# Side-chain substitutions in a minibinder against a Mesorhizobium NTF2 family protein

The target is a nuclear transport factor 2 family protein from Mesorhizobium sp.

Target sequence: MEAQVRKLFERYEQQLAGDADMDEVASAYACAFIAASPAGVMVGKNDDQLRQVMEQGYAHYRAIGMKEMRIRAVRVSPIDEHHCVAHVAWTSSYARKDRPDVTIDFDVHYLVQKLGGEPKIFGWVSGDEQEVLRKHGVV

Starting binder sequence: SKIKAIPFFELIFDLMLANRPAWEEAQKRIEKVKKENDEDSEEAKEEIKEILDEVFEKAFDYLEELLQ

Computed backbone of the complex, before any changes:
């Protein structure tokens, strides 16, 4: 399972580096999922409305200068034969007009299920304030 | 916590969570459109697109300012 989970995120990174194909991005997710952060919890359904929401949201990220998303590391914590947590360290970069690019490091912890087909994300935890503080040099 | 730039779905859900009242209002507007129209109609799809554009523009105005 770990190898297939690593390939899942490699494919995801590749999609985010180019023009994203929303159907391919959505295929990495289960039919339903939970998004959690310190701001709260939200349930998502992997349907046509979500696809539209994601397409429009992604277009806005590109409009503010989003260039790429890169994985720095993947660590897999098994739960059982079919489930794991994928701890993914990301770096995003944004272009700015006549100024240096901005990069932001952050972690997302994904709940992943593999039953017989491709692995699917069915939830995640994001928004690590301590990670922001580490990035900004709390030494 | 300030803005967290995370992968595609996660970034969008983070924006929605950070702007929950605006998203809840947008959801109400979308449900009204679906109730009053065939949700597969071109008219309904365009109206929903406009609602989403509006809420995203508001959310990204704030984010854009922080990145500058």
């Amino acid at each position: 399972m770990e190898a297939q989970v690593r390939k899942l995120f490699e494919r995801y990174e590749q999609q985010l580096a180019g023009d994203a194909d929303m159907d391919e991005v959505a295929s990495a997710y289960a039919c339903a999922f939970i998004a959690a952060s310190p701001a709260g919890v939200m349930v998502g359904k992997n349907d046509d409305q979500l696809r539209q929401v994601m397409e429009q949201g992604y277009a806005h990220y590109r409009a503010i200068g989003m260039k790429e998303m890169r994985i720095r590391a993947v660590r897999v914590s098994p739960i059982d034969e079919h489930h794991c947590v994928a701890h993914v360290a990301w770096t995003s970069s944004y272009a700015r007009k006549d100024r240096p690019d901005v990069t932001i490091d952050f972690d997302v912890h994904y709940l992943v299920q593999k039953l017989g087909g491709e692995p699917k994300i069915f939830g995640w935890v994001s928004g690590d304030e301590q990670e922001v503080l580490r990035k900004h040099g709390v030494v | 916590s300030k803005i967290k730039a995370i992968p595609f779905f996660e970034l969008i859900f983070d924006l929605m969570l950070a702007n929950r009242p605006a998203w809840e209002e947008a959801q109400k507007r979308i449900e009204k459109v679906k109730k009053e129209n065939d949700e597969d109609s071109e008219e309904a799809k365009e109206e929903i697109k406009e609602i989403l554009d509006e809420v995203f523009e508001k959310a990204f105005d704030y984010l854009e300012e922080l990145l500058q």

All structures and binding outcomes here are computed predictions, and none has been measured in an experiment.

## Tryptophan in place of Phe56

With tryptophan in place of the binder's Phe56, interaction with the target is predicted to be essentially unaffected. Both rings lie against target Val53, Gln56, Gly57 and His60 from helix 3, and tryptophan adds a hydrogen bond to the Val53 backbone. This patch seems to accept either aromatic. The template, meaning the best design so far, keeps phenylalanine.

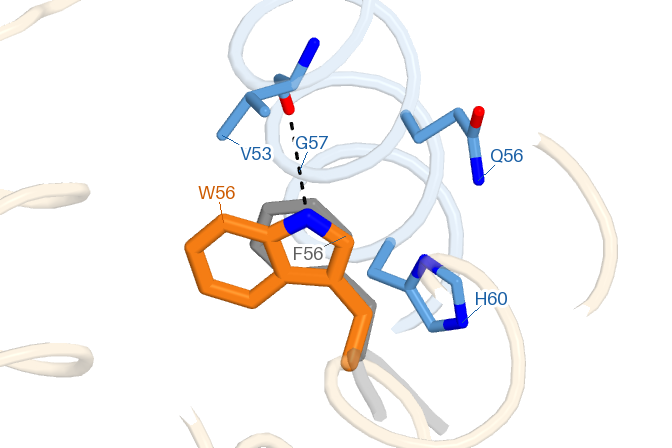
Position 56 with the old phenylalanine in gray, the new tryptophan in orange, and target Val53, Gln56, Gly57 and His60 in blue. Only one of the repeated predictions is pictured each time, with dashes for its possible hydrogen bonds; the text counts only contacts that most of the models share.

## Valine in place of Ile12

Predicted affinity with valine in place of Ile12 stays close to the template's. In helix 1, isoleucine reaches target Met54, Gly57 and Tyr61, while the shorter valine falls short of Tyr61. That contact appears dispensable, but the template retains isoleucine.

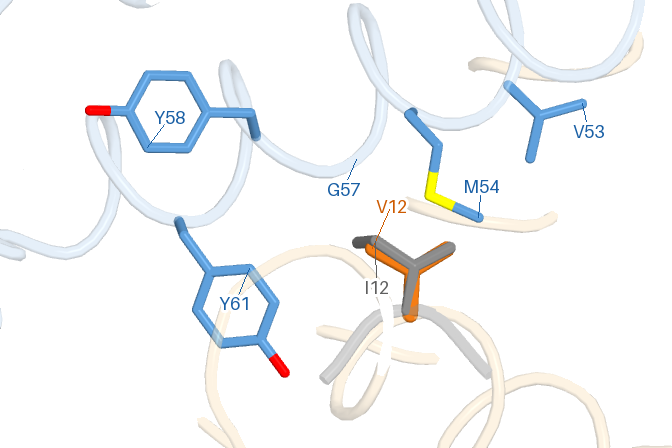
Valine in place of Ile12, near target Met54, Gly57 and Tyr61.

## Glycine in place of Asp53

With glycine in place of Asp53, the modelled complex forms less readily. The helix 3 aspartate hydrogen-bonds to target Gln56, which glycine can do only through its backbone. The binder also shifts, and its Pro7 loses target Trp90. Removing a polar side chain and loosening the helix could both contribute, and aspartate stays.

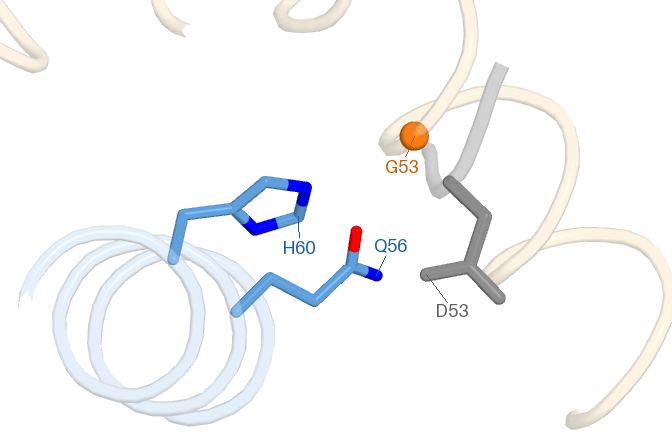
Glycine in place of Asp53, beside target Gln56 and His60.

## Glycine in place of Ala5, leucine in place of Ile6, valine in place of Phe9

Here's what glycine at 5, leucine at 6 and valine at 9 do together: they raise predicted affinity, and this variant becomes the template.

In the N-terminal loop, Ala5 rests on target Ile104 and Phe106, which glycine only grazes. Leu6 keeps isoleucine's contacts with target Phe106 and Ser126 and adds a backbone hydrogen bond to target Tyr61. In helix 1, Phe9 touches target Val25, Ala26, Tyr29, Phe33, Leu50 and Met54. Valine retains only Tyr29 and the backbone bond to target Tyr12. Less bulk may help this segment settle, though no substitution can be credited individually.

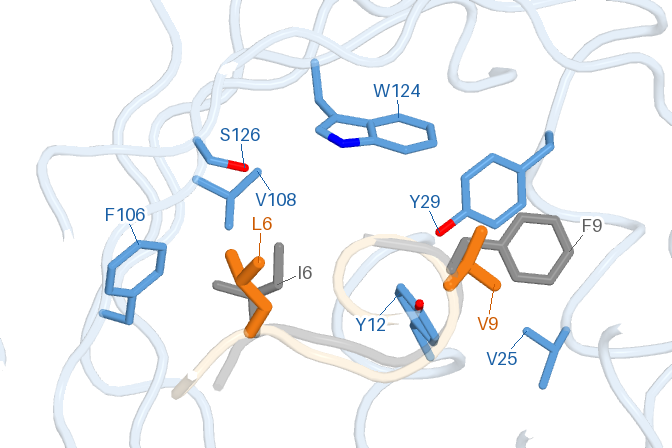
Valine in place of Phe9 and leucine in place of Ile6, with target Tyr12, Val25, Tyr29, Phe106 and Ser126.

## Leucine in place of Ile3

For the variant with leucine in place of Ile3, predicted binding is about unchanged. This loop residue keeps target Ile104 and trades target Leu133 and Val138 for Tyr94. One hydrophobic resting place seems as good as the other, and isoleucine remains.

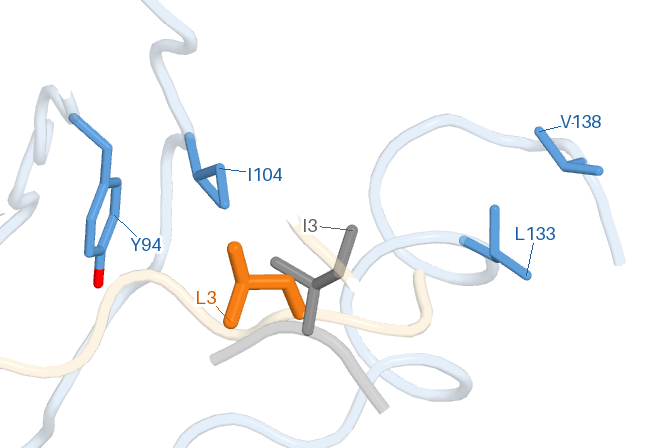
Leucine in place of Ile3, among target Tyr94, Ile104, Leu133 and Val138.

## Isoleucine in place of Phe13, tryptophan in place of Met16, isoleucine in place of Leu67

With isoleucine at 13, tryptophan at 16 and isoleucine at 67, interaction is predicted to be strongly disfavoured. The binder cannot be placed reliably, so only the old contacts are informative.

In helix 1, Phe13 fills a largely hydrophobic pocket of target Phe33, Ala35, Met42, Gly44, Leu50 and Trp124, and Met16 leans on target Met42. In helix 3, Leu67 meets target Ile64, Tyr94 and Val102. Losing the Phe13 ring is a plausible cause, but the other substitutions could matter too. None is kept.

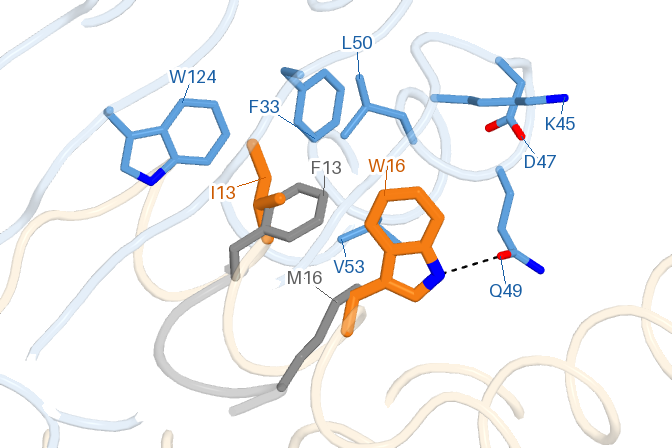
Isoleucine in place of Phe13 and tryptophan in place of Met16, near target Phe33, Leu50, Val53 and Trp124.

## Alanine in place of Lys4

Predicted affinity with alanine in place of Lys4 improves on the template, and alanine is carried forward. The loop lysine makes a salt bridge with target Glu129 and a backbone hydrogen bond to target Tyr94. Alanine gives up the salt bridge, but nestles against Tyr94 and bonds through its backbone to both Tyr94 and target Ser92. A close fit to this strand appears to be worth more than the charge pair.

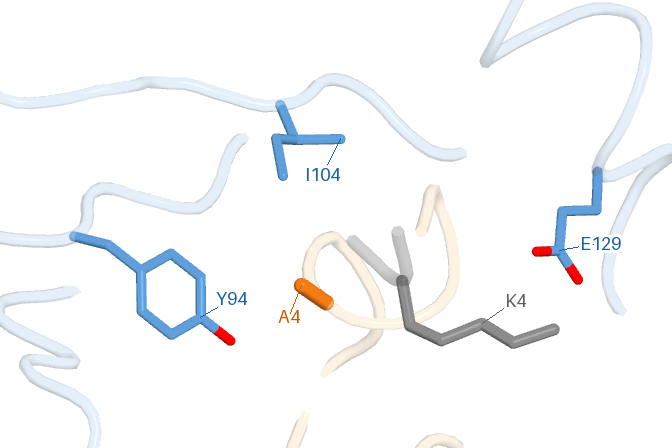
Alanine in place of Lys4, with target Tyr94, Ile104 and Glu129.

## Valine in place of Leu63

With valine in place of Leu63, the modelled complex forms more readily, so valine joins the template. Both side chains touch target Ile64 from helix 3, and elsewhere the binder's Leu6 loses target Ser126. These contacts don't explain the gain.

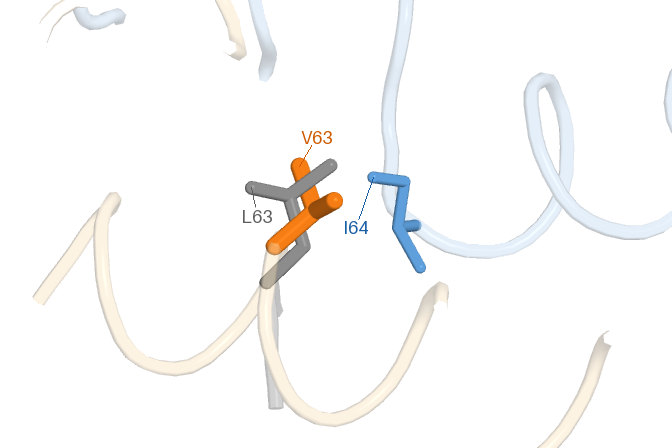
Valine in place of Leu63, next to target Ile64.

## Asparagine in place of Lys2, aspartate in place of Glu31, glycine in place of Glu57

Asparagine at 2, aspartate at 31 and glycine at 57 together raise predicted affinity, and all enter the template. The loop's Lys2 lies on target Ile104 and Phe106, which asparagine only brushes. Position 31, in helix 2, has no lasting target contact either way, and position 57, in helix 3, stays marginal to target His60. The binder's Leu67 picks up target Val102, but the source of the improvement is unclear.

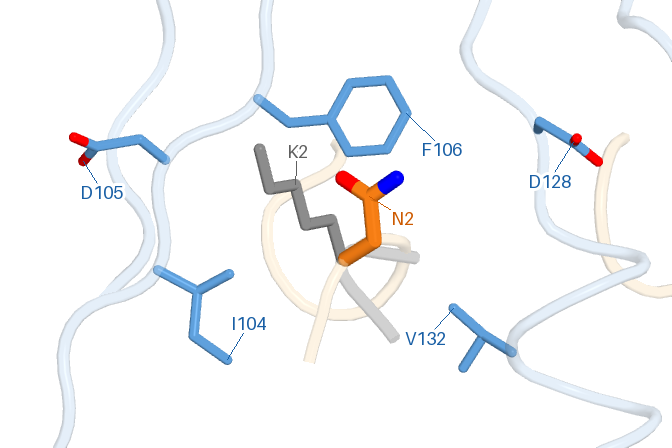
Asparagine in place of Lys2, near target Ile104 and Phe106.

## Glutamine in place of Glu65

For glutamine in place of Glu65, binding is expected to persist about unchanged. Neither residue holds a consistent target contact from this helix 3 position, so the charge probably matters little. The template keeps glutamate.

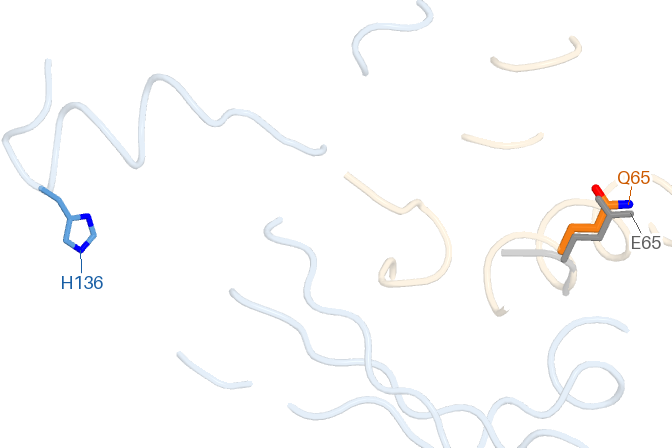
Glutamine in place of Glu65, with target His136.

## Glutamine in place of Gly5

With glutamine in place of Gly5, interaction is predicted to be heavily disfavoured. Glycine skims target Met69, Trp90, Ser92, Ile104 and Phe106. Glutamine presses on Ile104 and Phe106, while the binder loses the bond from Ala4 to target Ser92 and the contact from Pro7 to target Met69. A long side chain probably pushes the loop out of its seat. Glycine stays.

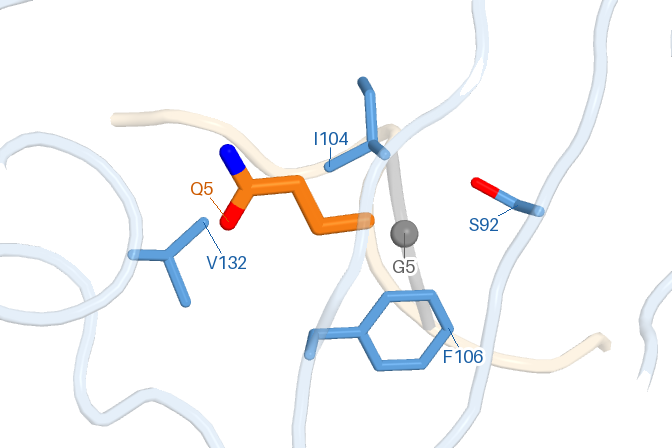
Glutamine in place of Gly5, beside target Ser92, Ile104 and Phe106.

## Serine in place of Asp14

Predicted affinity with serine in place of Asp14 shows no real departure from the template. The helix 1 aspartate hydrogen-bonds to target Ser126, which serine hardly reaches. That bond seems to contribute little, although aspartate is retained.

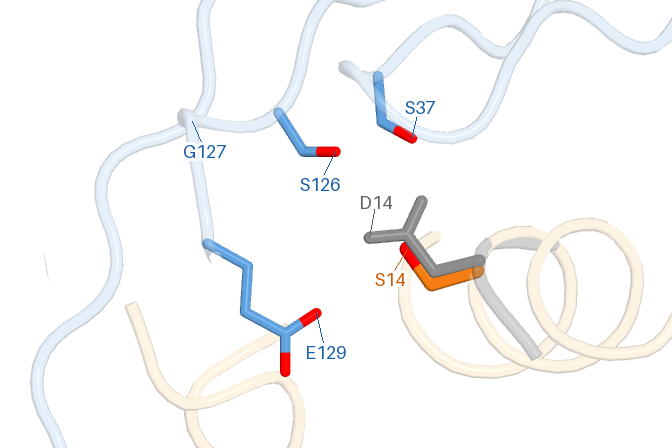
Serine in place of Asp14, near target Ser37 and Ser126.

## Asparagine in place of Leu6, phenylalanine in place of Glu10, glutamine in place of Asp14

With asparagine at 6, phenylalanine at 10 and glutamine at 14, the modelled complex forms far less readily, and the template stands.

Glu10, in helix 1, hydrogen-bonds to target Tyr12, Tyr29 and Tyr110. Phenylalanine cannot take over these bonds and instead sits against target Met69, Trp90, Phe106, Val108 and Trp124. Position 6 moves from target Phe106 to Val25, while Gln14 keeps the bond to target Ser126 and adds one to the target Gly127 backbone. The binder shifts, and its Ala4 loses its backbone bonds. Depriving the tyrosine hydroxyls of their partner is a likely cost, though this variant doesn't isolate it.

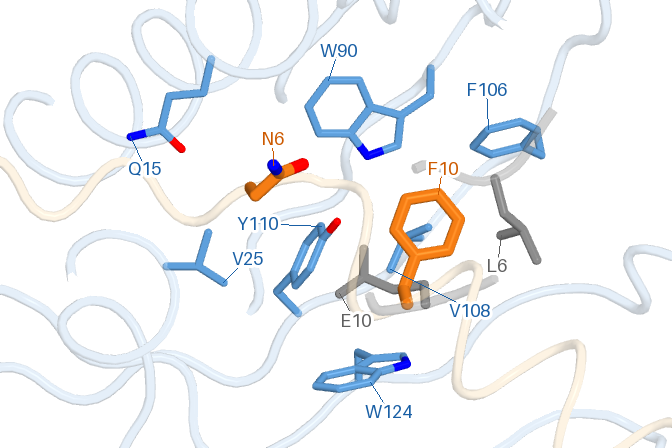
Phenylalanine in place of Glu10 and asparagine in place of Leu6, with target Val25, Trp90, Phe106, Tyr110 and Trp124.

## Valine in place of Ala18

Here's what valine in place of Ala18 does: it leaves predicted affinity about the same. This helix 1 position swaps a glancing contact with target Leu133 for one with target Ala39, and the binder's Asp14 gains a hydrogen bond to target Ser37. The site looks peripheral, and alanine remains.

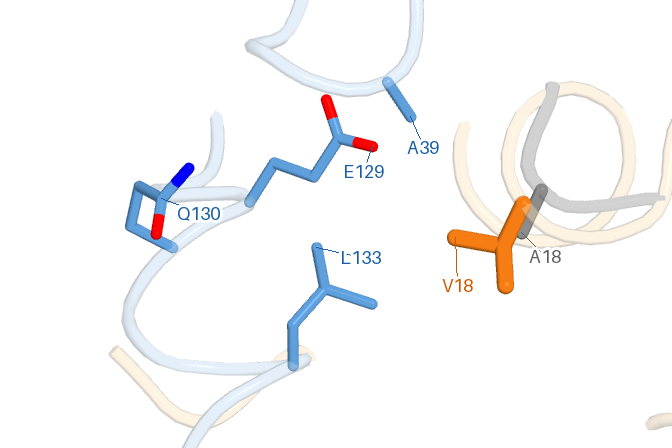
Valine in place of Ala18, near target Ala39 and Leu133.

## Lysine in place of Ala4

For lysine in place of Ala4, predicted binding deteriorates sharply. The restored lysine makes only faint contact with target Ser92, Tyr94 and Ile104, and alanine's backbone bonds disappear. At the binder's other end, Leu67 loses target Val102 and Gln68 loses target Arg99. This agrees with the earlier change in the opposite direction and suggests the site prefers a small residue. Alanine stays.

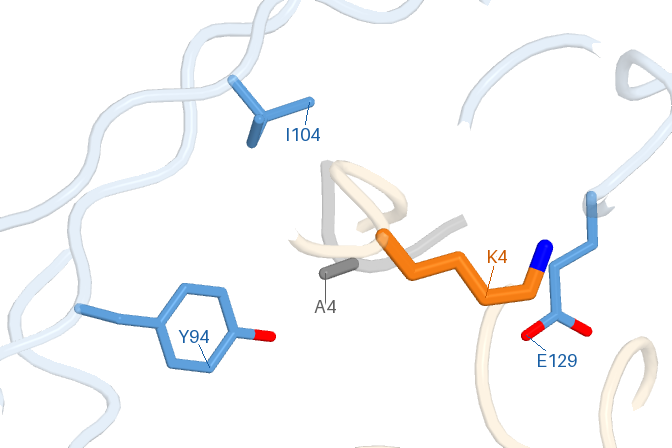
Lysine in place of Ala4, with target Tyr94, Ile104 and Glu129.

## Leucine in place of Glu10, glutamine in place of Arg20, serine in place of Val63

With leucine at 10, glutamine at 20 and serine at 63, interaction is predicted to be strongly disfavoured, and no dependable binding arrangement emerges. Leucine cannot supply Glu10's hydrogen bonds to the target tyrosines. Also replaced are Arg20 in helix 2, which bonds to the target Val41 backbone, and Val63, a hydrophobic partner for target Ile64. Suspicion again falls on losing Glu10, although other substitutions accompany it both times. The template is unchanged.

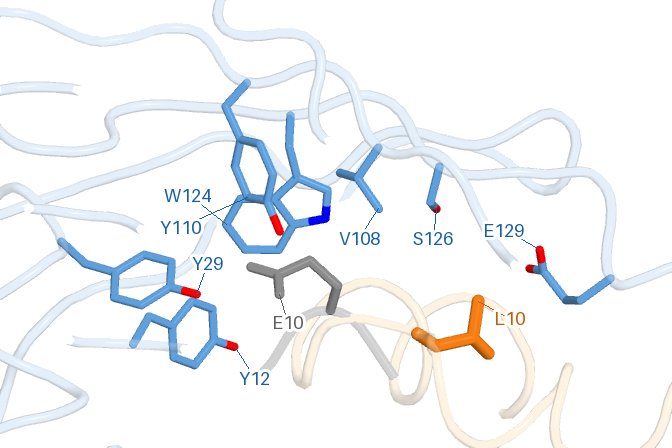
Leucine in place of Glu10, laid onto the template's pose, among target Tyr12, Tyr29, Tyr110 and Trp124.

## Serine in place of Asp14, asparagine in place of Gln27, proline in place of Asp53

Predicted affinity with serine at 14, asparagine at 27 and proline at 53 falls far below the template's, and none is adopted. Ser14 loses the bond to target Ser126, but that substitution alone is about neutral. Asn27, in helix 2, preserves glutamine's bond to target Gln49. Proline forfeits Asp53's bonds to target Gln56 and His60 and may distort helix 3, and the binder's Lys49 also loses Gln56. Proline is the likeliest cause, in keeping with the decline predicted for glycine here.

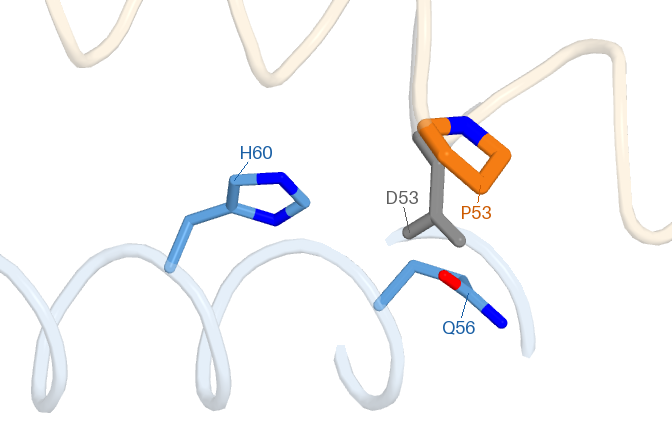
Proline in place of Asp53, beside target Gln56 and His60.

## The final design and what the target wants

The best design overall is the last template, with Asn2, Ala4, Gly5, Leu6, Val9, Asp31, Gly57 and Val63. It is predicted to bind far better than the starting binder, and its interface is modelled with confidence.

Final binder sequence: SNIAGLPFVELIFDLMLANRPAWEEAQKRIDKVKKENDEDSEEAKEEIKEILDEVFGKAFDYVEELLQ

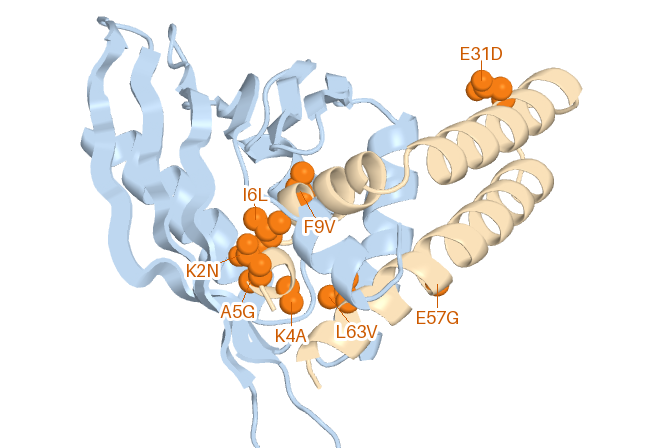
The final complex, with the target pale blue, the binder pale orange, and side chains that differ from the start as orange spheres.

The predictions favor small residues at binder positions 4 and 5, where alanine and glycine appear to let the loop lie close to target Ser92 and Tyr94. Lysine at 4 and glutamine at 5 are best avoided.

Helix 1 carries the centre of the modelled interface. Phe8 fills a hydrophobic site including target Leu16, Met22 and Tyr58, Phe13 sits by target Phe33 and Trp124, and Glu10 bonds to target Tyr12, Tyr29 and Tyr110. The predictions favor keeping those rings and avoiding a hydrophobic residue at 10, with the caveat that Phe8 is never varied, and Glu10 and Phe13 only in combinations. Valine suffices at position 9.

In helix 3, the predictions favor aspartate at 53, facing target Gln56 and His60, over glycine or proline. They accept either aromatic tried at 56 and prefer valine to leucine at 63, against target Ile64. Positions 3, 12, 14, 18 and 65 tolerate the modest single substitutions tried, with no predicted gain.